The binder, an antibody Fv, covers a surface of strands and adjoining loops on the pyrroloquinoline quinone biosynthesis protein PqqD from candidate division MSBL1. All structures and effects on binding described here come from computation, not experiment.

Target sequence: MELSKHAKVRMEKFGAVIFDTLKEDVFTTNEQGAEIVQLLQNGKSQREIIEELTNRYDENHDDIASDVNNFLDELAEKEILVGVE

Starting design: VH: EVQLQESGPSLVKPSQTLSLTCSVTGDSKINVMWSWIRKFPGNKLEYMGYIANDGITSYHPSLKSRISITRDTSKNQYYLQLNSVTTEDTATYYCARNIMIYWGQGTSVTVSS VL: DIVLTQSPATLSVTPGDSVSLSCRASQSVSDFFHWYQQKSHESPRLLIKYEDELESGIPSRFSGSGSGTDFTLSINSVETEDFGMYFCQQGFTADSTFGGGTKLEIK

Predicted structure:
């Protein structure tokens, strides 16, 4: 899975703005979503993202996994995340 | 076709608040942001800030203490307030969508005693 | 802030000439780099988006090139309707900036 080639990300104080250059749609996300997007930009897999955030925040793995999975599903629905299967 | 029209006072006294309205018609997109830009005498353009469809705002750091961008989605209107104006705020003010494919007509504002 | 420097400030040409307008950034910018035209008594109009993509409805005599810090707007065979101000822009968020403009005028 990876970000669409049409997805352009700009970090903001509140999190991030994701601009779809094909559809000319704008989406915003919070600081947690911005971290996940940065890890995707660095080529991290879903499993690697969950592992890194679990280590970073010393939180319950299942809670982190649920939040990450929900966010990635949202990005896939918006067609910002591609190659999901 | 999307059309944007700015409205508000053409003359404002120093230290007052400048209030402008952007009225939008023909809008077919919902996942967009609405921007305010101004053009000073001498053709200098300044990006002032935006409001996204979910209500999140972001402002140019030089204006952050004086600017407010708000909206009324039921009227499809977007508002600019700029507090404590000086003669240096004299400019033509524009609203625009996203990467500014669609610009408003512009409204000229003079700040003078 | 990223400073965009446009040159020349004024360019005087005869219709039919081909011209290039320069925009230089103080540091490398992303592909959110755009060109606008503003004629007298009109609002700005998007010409070129994302460095080199021609906006729908803009004549093919306009083209954009460059990357990083050095960008060029080219007009092949200037027409009388092309005279006016030209601005470059980087970014689309609150720290977006514009160049000072190049005035294209009849010689």
């Amino acid at each position: 899975m990876e970000l669409s080639k049409h997805a352009k990300v700009r970090m903001e104080k509140f999190g991030a703005v994701i601009f779809d250059t094909l559809k000319e749609d704008v989406f915003t996300t919070n600081e947690q979503g911005a971290e996940i997007v940065q890890l995707l930009q660095n080529g991290k897999s879903q499993r690697e993202i969950i592992e890194e955030l679990t280590n970073r925040y010393d939180e319950n793995h299942d809670d982190i996994a649920s939040d990450v999975n929900n966010f990635l599903d949202e990005l896939a629905e918006k067609e910002i995340l591609v190659g999901v299967e | 076709e999307v059309q944007l029209q700015e409205s508000g006072p053409s003359l404002v006294k120093p230290s007052q608040t400048l209030s402008l309205t952007c009225s939008v018609t023909g809008d077919s997109k919902i996942n967009v942001m609405w921007s305010w830009i101004r053009k000073f005498p001498g053709n200098k353009l300044e990006y002032m800030g935006y409001i996204a469809n979910d209500g999140i705002t972001s402002y140019h750091p030089s204006l952050k203490s004086r600017i407010s961008i708000t909206r009324d989605t039921s009227k499809n209107q977007y508002y600019l307030q700029l507090n404590s104006v000086t003669t240096e705020d004299t400019a033509t003010y524009y609203c625009a969508r996203n990467i500014m494919i669609y610009w408003g007509q512009g409204t000229s504002v003079t700040v003078s005693s | 802030d990223i400073v965009l420097t446009q040159s020349p400030a004024t360019l005087s040409v005869t219709p039919g000439d081909s011209v290039s307008l320069s925009c230089r950034a103080s540091q490398s910018v992303s592909d959110f780099f755009h060109w606008y035209q503003q004629k007298s008594h009109e609002s700005p109009r998007l010409l070129i988006k994302y460095e080199d993509e021609l906006e729908s409805g803009i004549p093919s005599r306009f083209s954009g090139s460059g990357s990083g810090t050095d960008f060029t707007l080219s007009i092949n065979s200037v027409e009388t309707e092309d005279f006016g101000m030209y601005f470059c822009q980087q970014g689309f968020t609150a720290d977006s900036t514009f160049g000072g403009g190049t005035k294209l005028e009849i010689k």

Numbering is sequential along each chain. Binder residues carry the prefix VH or VL, and unprefixed residues belong to the target. The covered surface has hydrophobic residues (F14, V17, F19, V26) bordered by basic K8 and R10, acidic E12, E24 and D25, and polar T21 and T28. Each mutant is compared with the parent sequence, the best design so far, and its edits are kept only if it does better.

## Mutant 1

VH N98->E + VL T93->R replaces an asparagine that packs against F19 and hydrogen-bonds to the E24 backbone, and a threonine resting on R10 and E12. With these edits, predicted affinity falls sharply. No reliable complex emerges, but repulsion is plausible, since the edits place an acid near E24 and a base near R10.

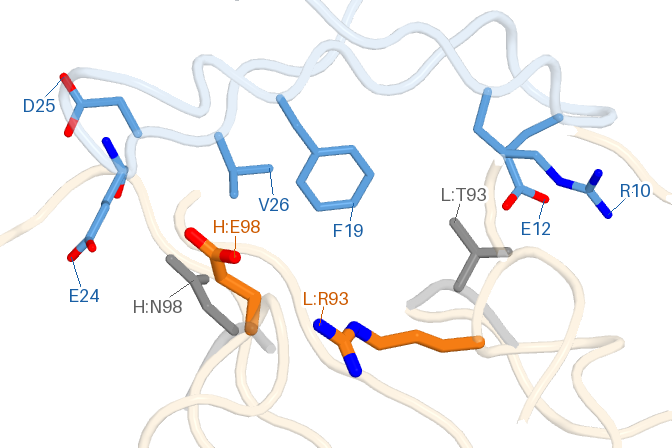
VH N98->E + VL T93->R near R10, E12, F19 and E24, with old side chains gray, new ones orange and target residues blue. The close-ups each come from a single predicted structure, whose polar contacts are dashed; the discussion ignores those that don't recur across predictions.

## Mutant 2

In VH M33->Q + VH D54->N + VL D95->S, the original residues respectively lie against V26, hydrogen-bond to T28 and form a salt bridge with R10. Binding is predicted to weaken relative to the parent sequence. VH N54 keeps its bond, but VH Q33 only grazes the target and VL S95 disengages, so lost packing or charge pairing may be responsible.

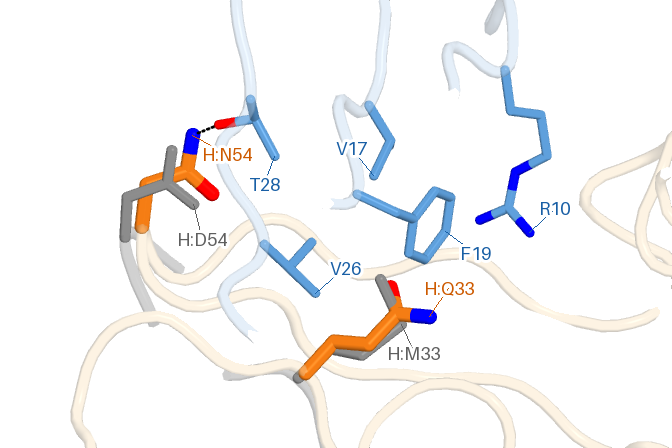
VH M33->Q + VH D54->N beside R10, F19, V26 and T28.

## Mutant 3

VL F32->S + VL D95->E changes a ring lying against K8 and F19 and lengthens the acid paired with R10. The mutant produces looser computed binding. Neither new residue holds a contact: serine is probably too small to replace the ring, and glutamate, despite its charge, does not preserve the salt bridge.

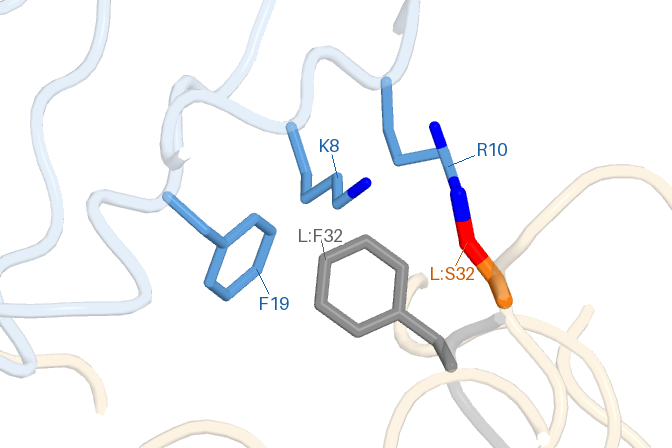
VL F32->S with K8, R10 and F19.

## Mutant 4

VH N53->P + VH I101->E alters a residue without lasting contact and one that brushes E24. Should both edits be made, recognition is expected to improve, and this mutant becomes the parent sequence. VH P53 packs against V26 and may stiffen its loop. VH E101 brings a like charge near E24, which does not explain a gain.

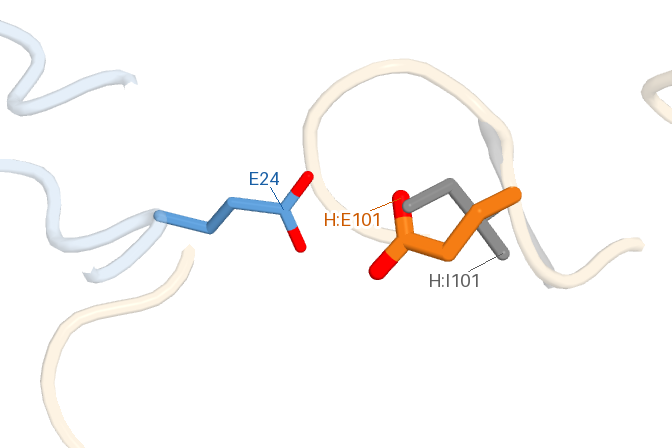
VH I101->E beside E24.

## Mutant 5

VH N98->K + VL Y50->K exchanges the asparagine at F19 and the E24 backbone, and a tyrosine covering F19 and T21. Through these edits, modelled affinity drops steeply. The pose is too uncertain to interpret, although two lysines would be poor partners for the hydrophobic F19.

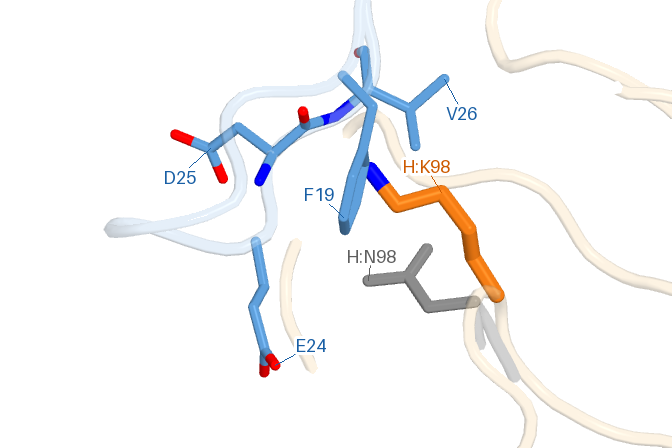
VH N98->K, laid onto the earlier design's pose, near F19, E24 and V26.

## Mutant 6

VH D54->E + VL F32->N involves the aspartate bonded to T28 and the ring on K8 and F19. The prediction is for weaker binding than the parent's. VH E54 retains the bond and adds one to the T28 backbone, while VL N32 touches only R10. Loss of the ring is the likelier cause.

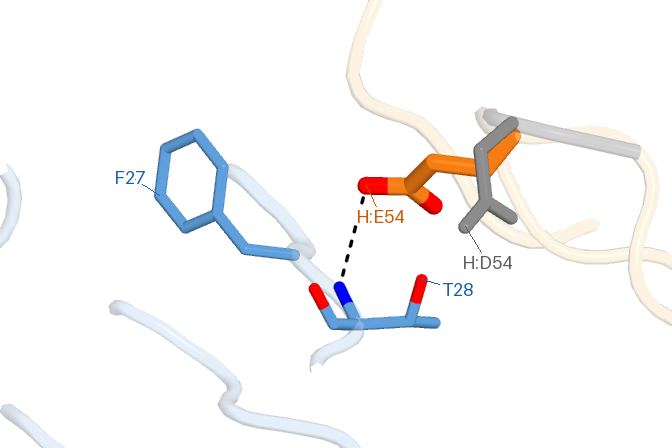
VH D54->E beside F27 and T28.

## Mutant 7

VH S58->R + VL D31->S removes a hydrogen bond to E12 and a salt bridge to K8. Compared with the parent, it gives looser predicted binding. VH R58 scarcely reaches E12 and VL S31 has no stable partner, suggesting that a nearby opposite charge cannot replace well-placed polar contacts.

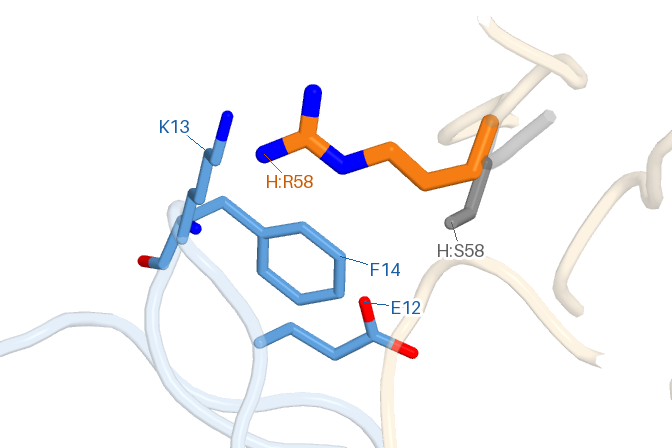
VH S58->R with E12, K13 and F14.

## Mutant 8

VH Y50->W + VL T93->S changes a tyrosine hydrogen-bonded to E12 and the threonine on R10 and E12. If these edits are made, modelled recognition deteriorates. VH W50 packs against F14 and V17 but loses the bond, and VL S93 makes only glancing contact. The added packing apparently fails to compensate.

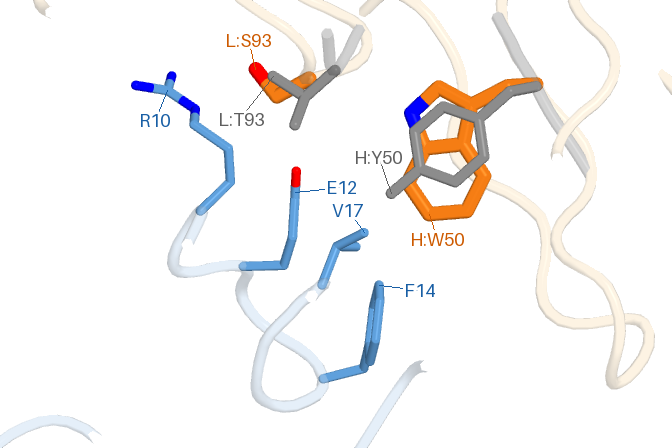
VH Y50->W + VL T93->S among R10, E12, F14 and V17.

## Mutant 9

VH Y50->K + VL F92->D replaces the same tyrosine and a ring contacting V17, F19 and V26. Predicted affinity falls by a large margin. VL D92 forms a salt bridge with R10, but VH K50 hardly meets the target, and neighbouring packing on D25, V26 and F27 disappears. Putting charges beside the hydrophobic patch is probably costly.

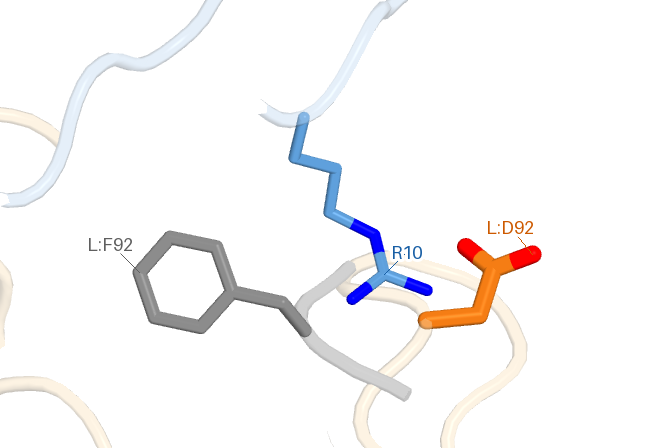
VL F92->D near R10, with the old binder laid onto the new pose.

## Mutant 10

VH T57->H + VL F92->S pairs a position lacking steady contact with that ring on V17, F19 and V26. Computed binding is essentially unchanged, so the parent stays. Neither new residue engages the target, but VH M33 now packs against F19. The ring seems dispensable here, perhaps because its neighbours adjust.

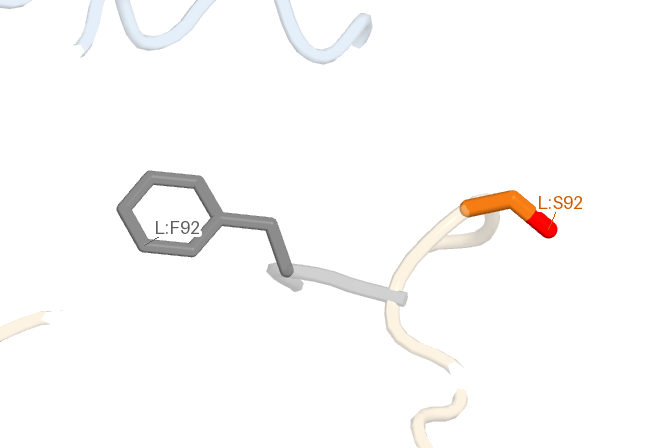
VL F92->S, with the old binder laid onto the new pose and no target residue close enough to draw.

## Mutant 11

VH D54->S + VL D31->N + VL T93->S alters the partners of T28, of K8, and of R10 and E12, respectively. The combination produces looser modelled binding. VH S54 bonds to T28 and VL S93 to R10, but neutral VL N31 only skims K8. As in mutant 7, the missing salt bridge is a likely contributor.

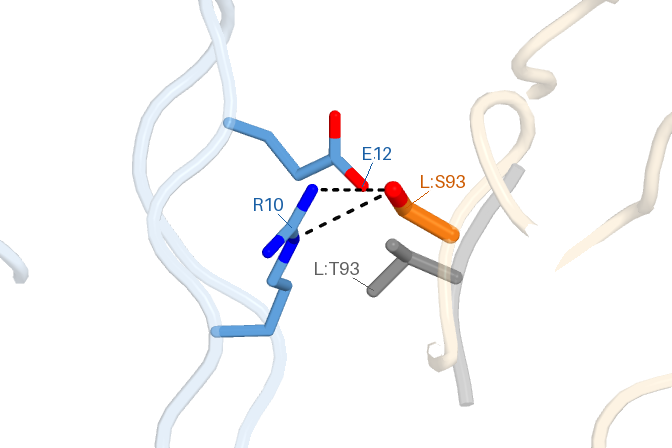
VL T93->S beside R10 and E12.

## Mutant 12

VH A52->Y + VH D54->H enlarges an alanine that lightly touches T28 and replaces the aspartate bonded to it. With both edits, recognition is expected to worsen. VH Y52 bonds to R10 and E12 and packs against F14, V17 and T28, yet VH H54 disengages, and VL Y50 and VL F92 leave F19. The bulky pair may shift the binder unfavourably.

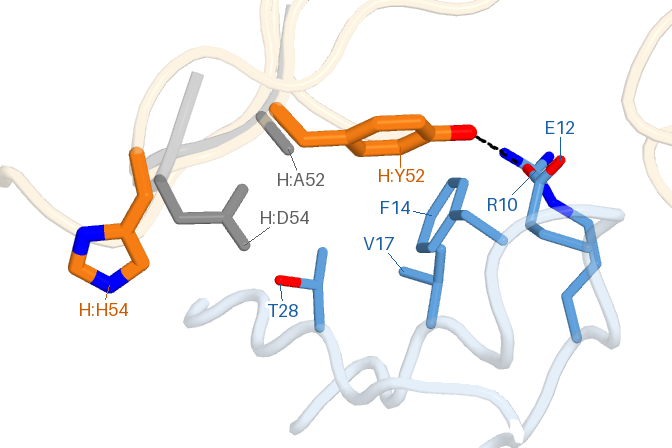
VH A52->Y + VH D54->H among R10, E12, F14, V17 and T28.

## Mutant 13

VH M100->G + VL G91->S changes two residues that make no steady contact. Through this pair, predicted affinity rises, and both edits pass into the parent sequence. VH G100 remains out of contact, while VL S91 gains a backbone hydrogen bond with R10. Glycine at VL 91 makes such a bond in mutants 7 and 12, so altered loop shape and repacking, including VH M33 onto F19, may matter too.

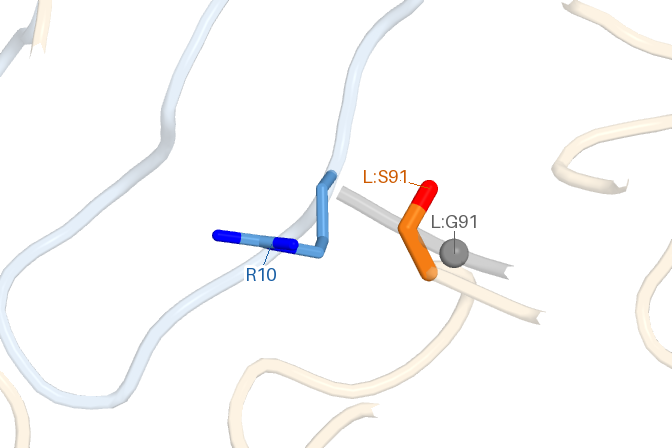
VL G91->S beside R10.

## Mutant 14

In VH N31->K + VL Y50->H + VL E53->Q, the asparagine touches D25 and pairs backbones with V26, the tyrosine rests on K8 and T21, and the glutamate bonds to T21. Predicted binding is weakened relative to the parent. All these contacts survive, so they leave the decline unexplained.

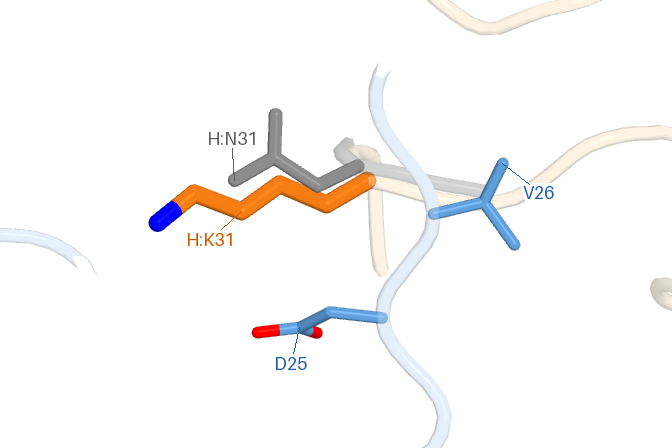
VH N31->K with D25 and V26.

## Mutant 15

VH N98->R + VL D31->P replaces the residues holding the E24 backbone and K8. The mutant gives much looser computed binding. VH R98 packs against F19 without the backbone bond, and VL P31 barely reaches K8. Losing polar anchors on both sides of F19 could account for the large drop.

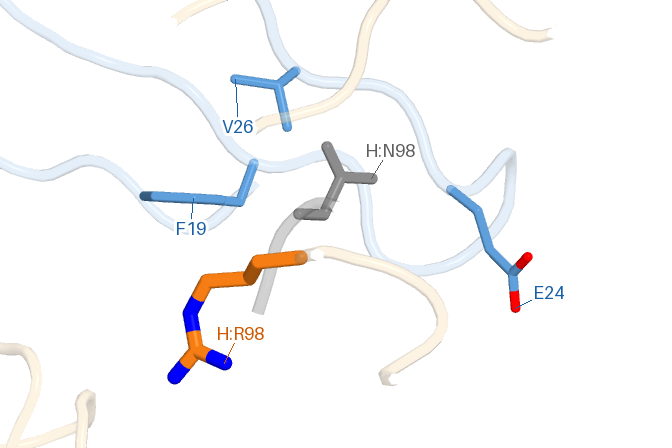
VH N98->R among F19, E24 and V26.

## Mutant 16

VH D54->N + VH I56->R + VH N98->G changes the partners of T28, F14 and the E24 backbone. Should these edits be made, predicted recognition deteriorates severely. VH R56 still lies on F14, but VH N54 loosens, VH G98 makes no contact, and the salt bridge from VH K29 to D25 breaks. Glycine's poor showing suggests that VH 98 needs more than neutrality.

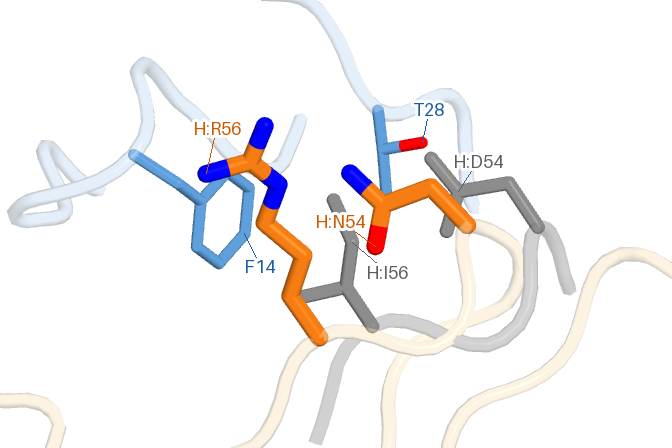
VH D54->N + VH I56->R beside F14 and T28.

## Mutant 17

VH A52->L + VH D54->N + VL E53->I replaces the alanine near T28 and the acids hydrogen-bonded to T28 and T21. With these edits, modelled affinity rises, making this the parent sequence. VH L52 packs against F14, V17 and T28, VH N54 against T28 and VL I53 against T21, while VH Y50 switches its bond from E12 to R10. Leucine plausibly fills the hydrophobic space with less bulk than tyrosine, though no edit is tested alone.

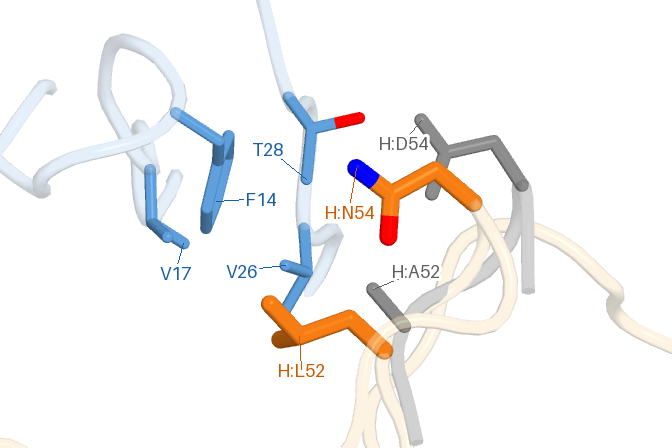
VH A52->L + VH D54->N among F14, V17, V26 and T28.

## Mutant 18

VH E101->V + VL Y50->P + VL I53->F alters the acid against E24, the tyrosine spanning K8, F19 and T21, and the isoleucine on T21. The computed result is weaker binding than the parent's. VH V101 still touches E24, but VL P50 loses F19 and VL F53 moves to H6. Poorer coverage of F19 and T21 may outweigh any relief of repulsion.

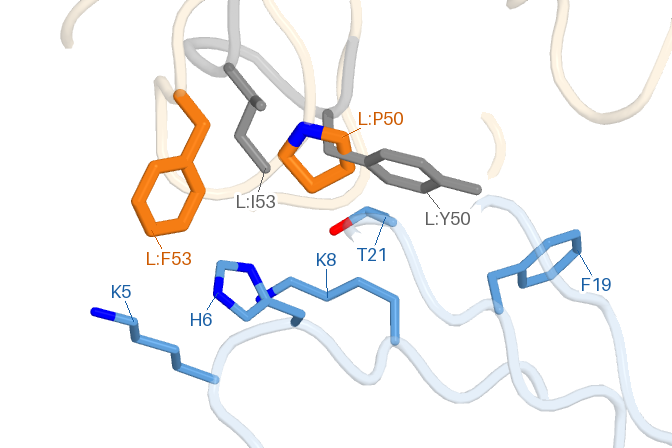
VL Y50->P + VL I53->F near H6, K8, F19 and T21.

## What the predictions favor

The best design is mutant 17, which also carries the edits of mutants 4 and 13. It has a confidently modelled interface and is predicted to bind far better than the starting design.

Final design: VH: EVQLQESGPSLVKPSQTLSLTCSVTGDSKINVMWSWIRKFPGNKLEYMGYILPNGITSYHPSLKSRISITRDTSKNQYYLQLNSVTTEDTATYYCARNIGEYWGQGTSVTVSS VL: DIVLTQSPATLSVTPGDSVSLSCRASQSVSDFFHWYQQKSHESPRLLIKYEDILESGIPSRFSGSGSGTDFTLSINSVETEDFGMYFCQQSFTADSTFGGGTKLEIK

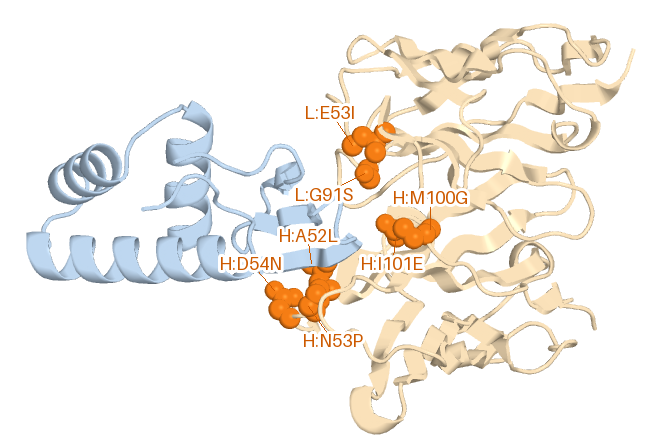
The final complex, with the target pale blue, the binder pale orange and side chains that differ from the start as orange spheres.

Because edits always come in groups, preferences at single positions are inferences. The predictions favor nonpolar cover for the hydrophobic patch: leucine at VH 52 and isoleucine at VH 56 around F14 and V17, proline at VH 53 on V26, and methionine at VH 33 with aromatic rings at VL 32 and VL 50 around F19. At T21 and T28, packing from VL I53 and VH N54 can stand in for hydrogen bonds.

Around this patch, they favor precisely placed polar groups. VL D31 pairs with K8, VH K29 with D25 and VL K49 with E24, while VH Y50 and VL S91 bond to R10 and VH N31 pairs with the V26 backbone. Asparagine at VH 98, holding the E24 backbone, looks especially important, since every mutant replacing it is predicted to bind far worse.

The changes to avoid are new charges beside the hydrophobic patch, removal of the acid at VL 31, and replacement of the rings at VL 32, VL 50 or VH 50, all of which accompany weaker predicted binding.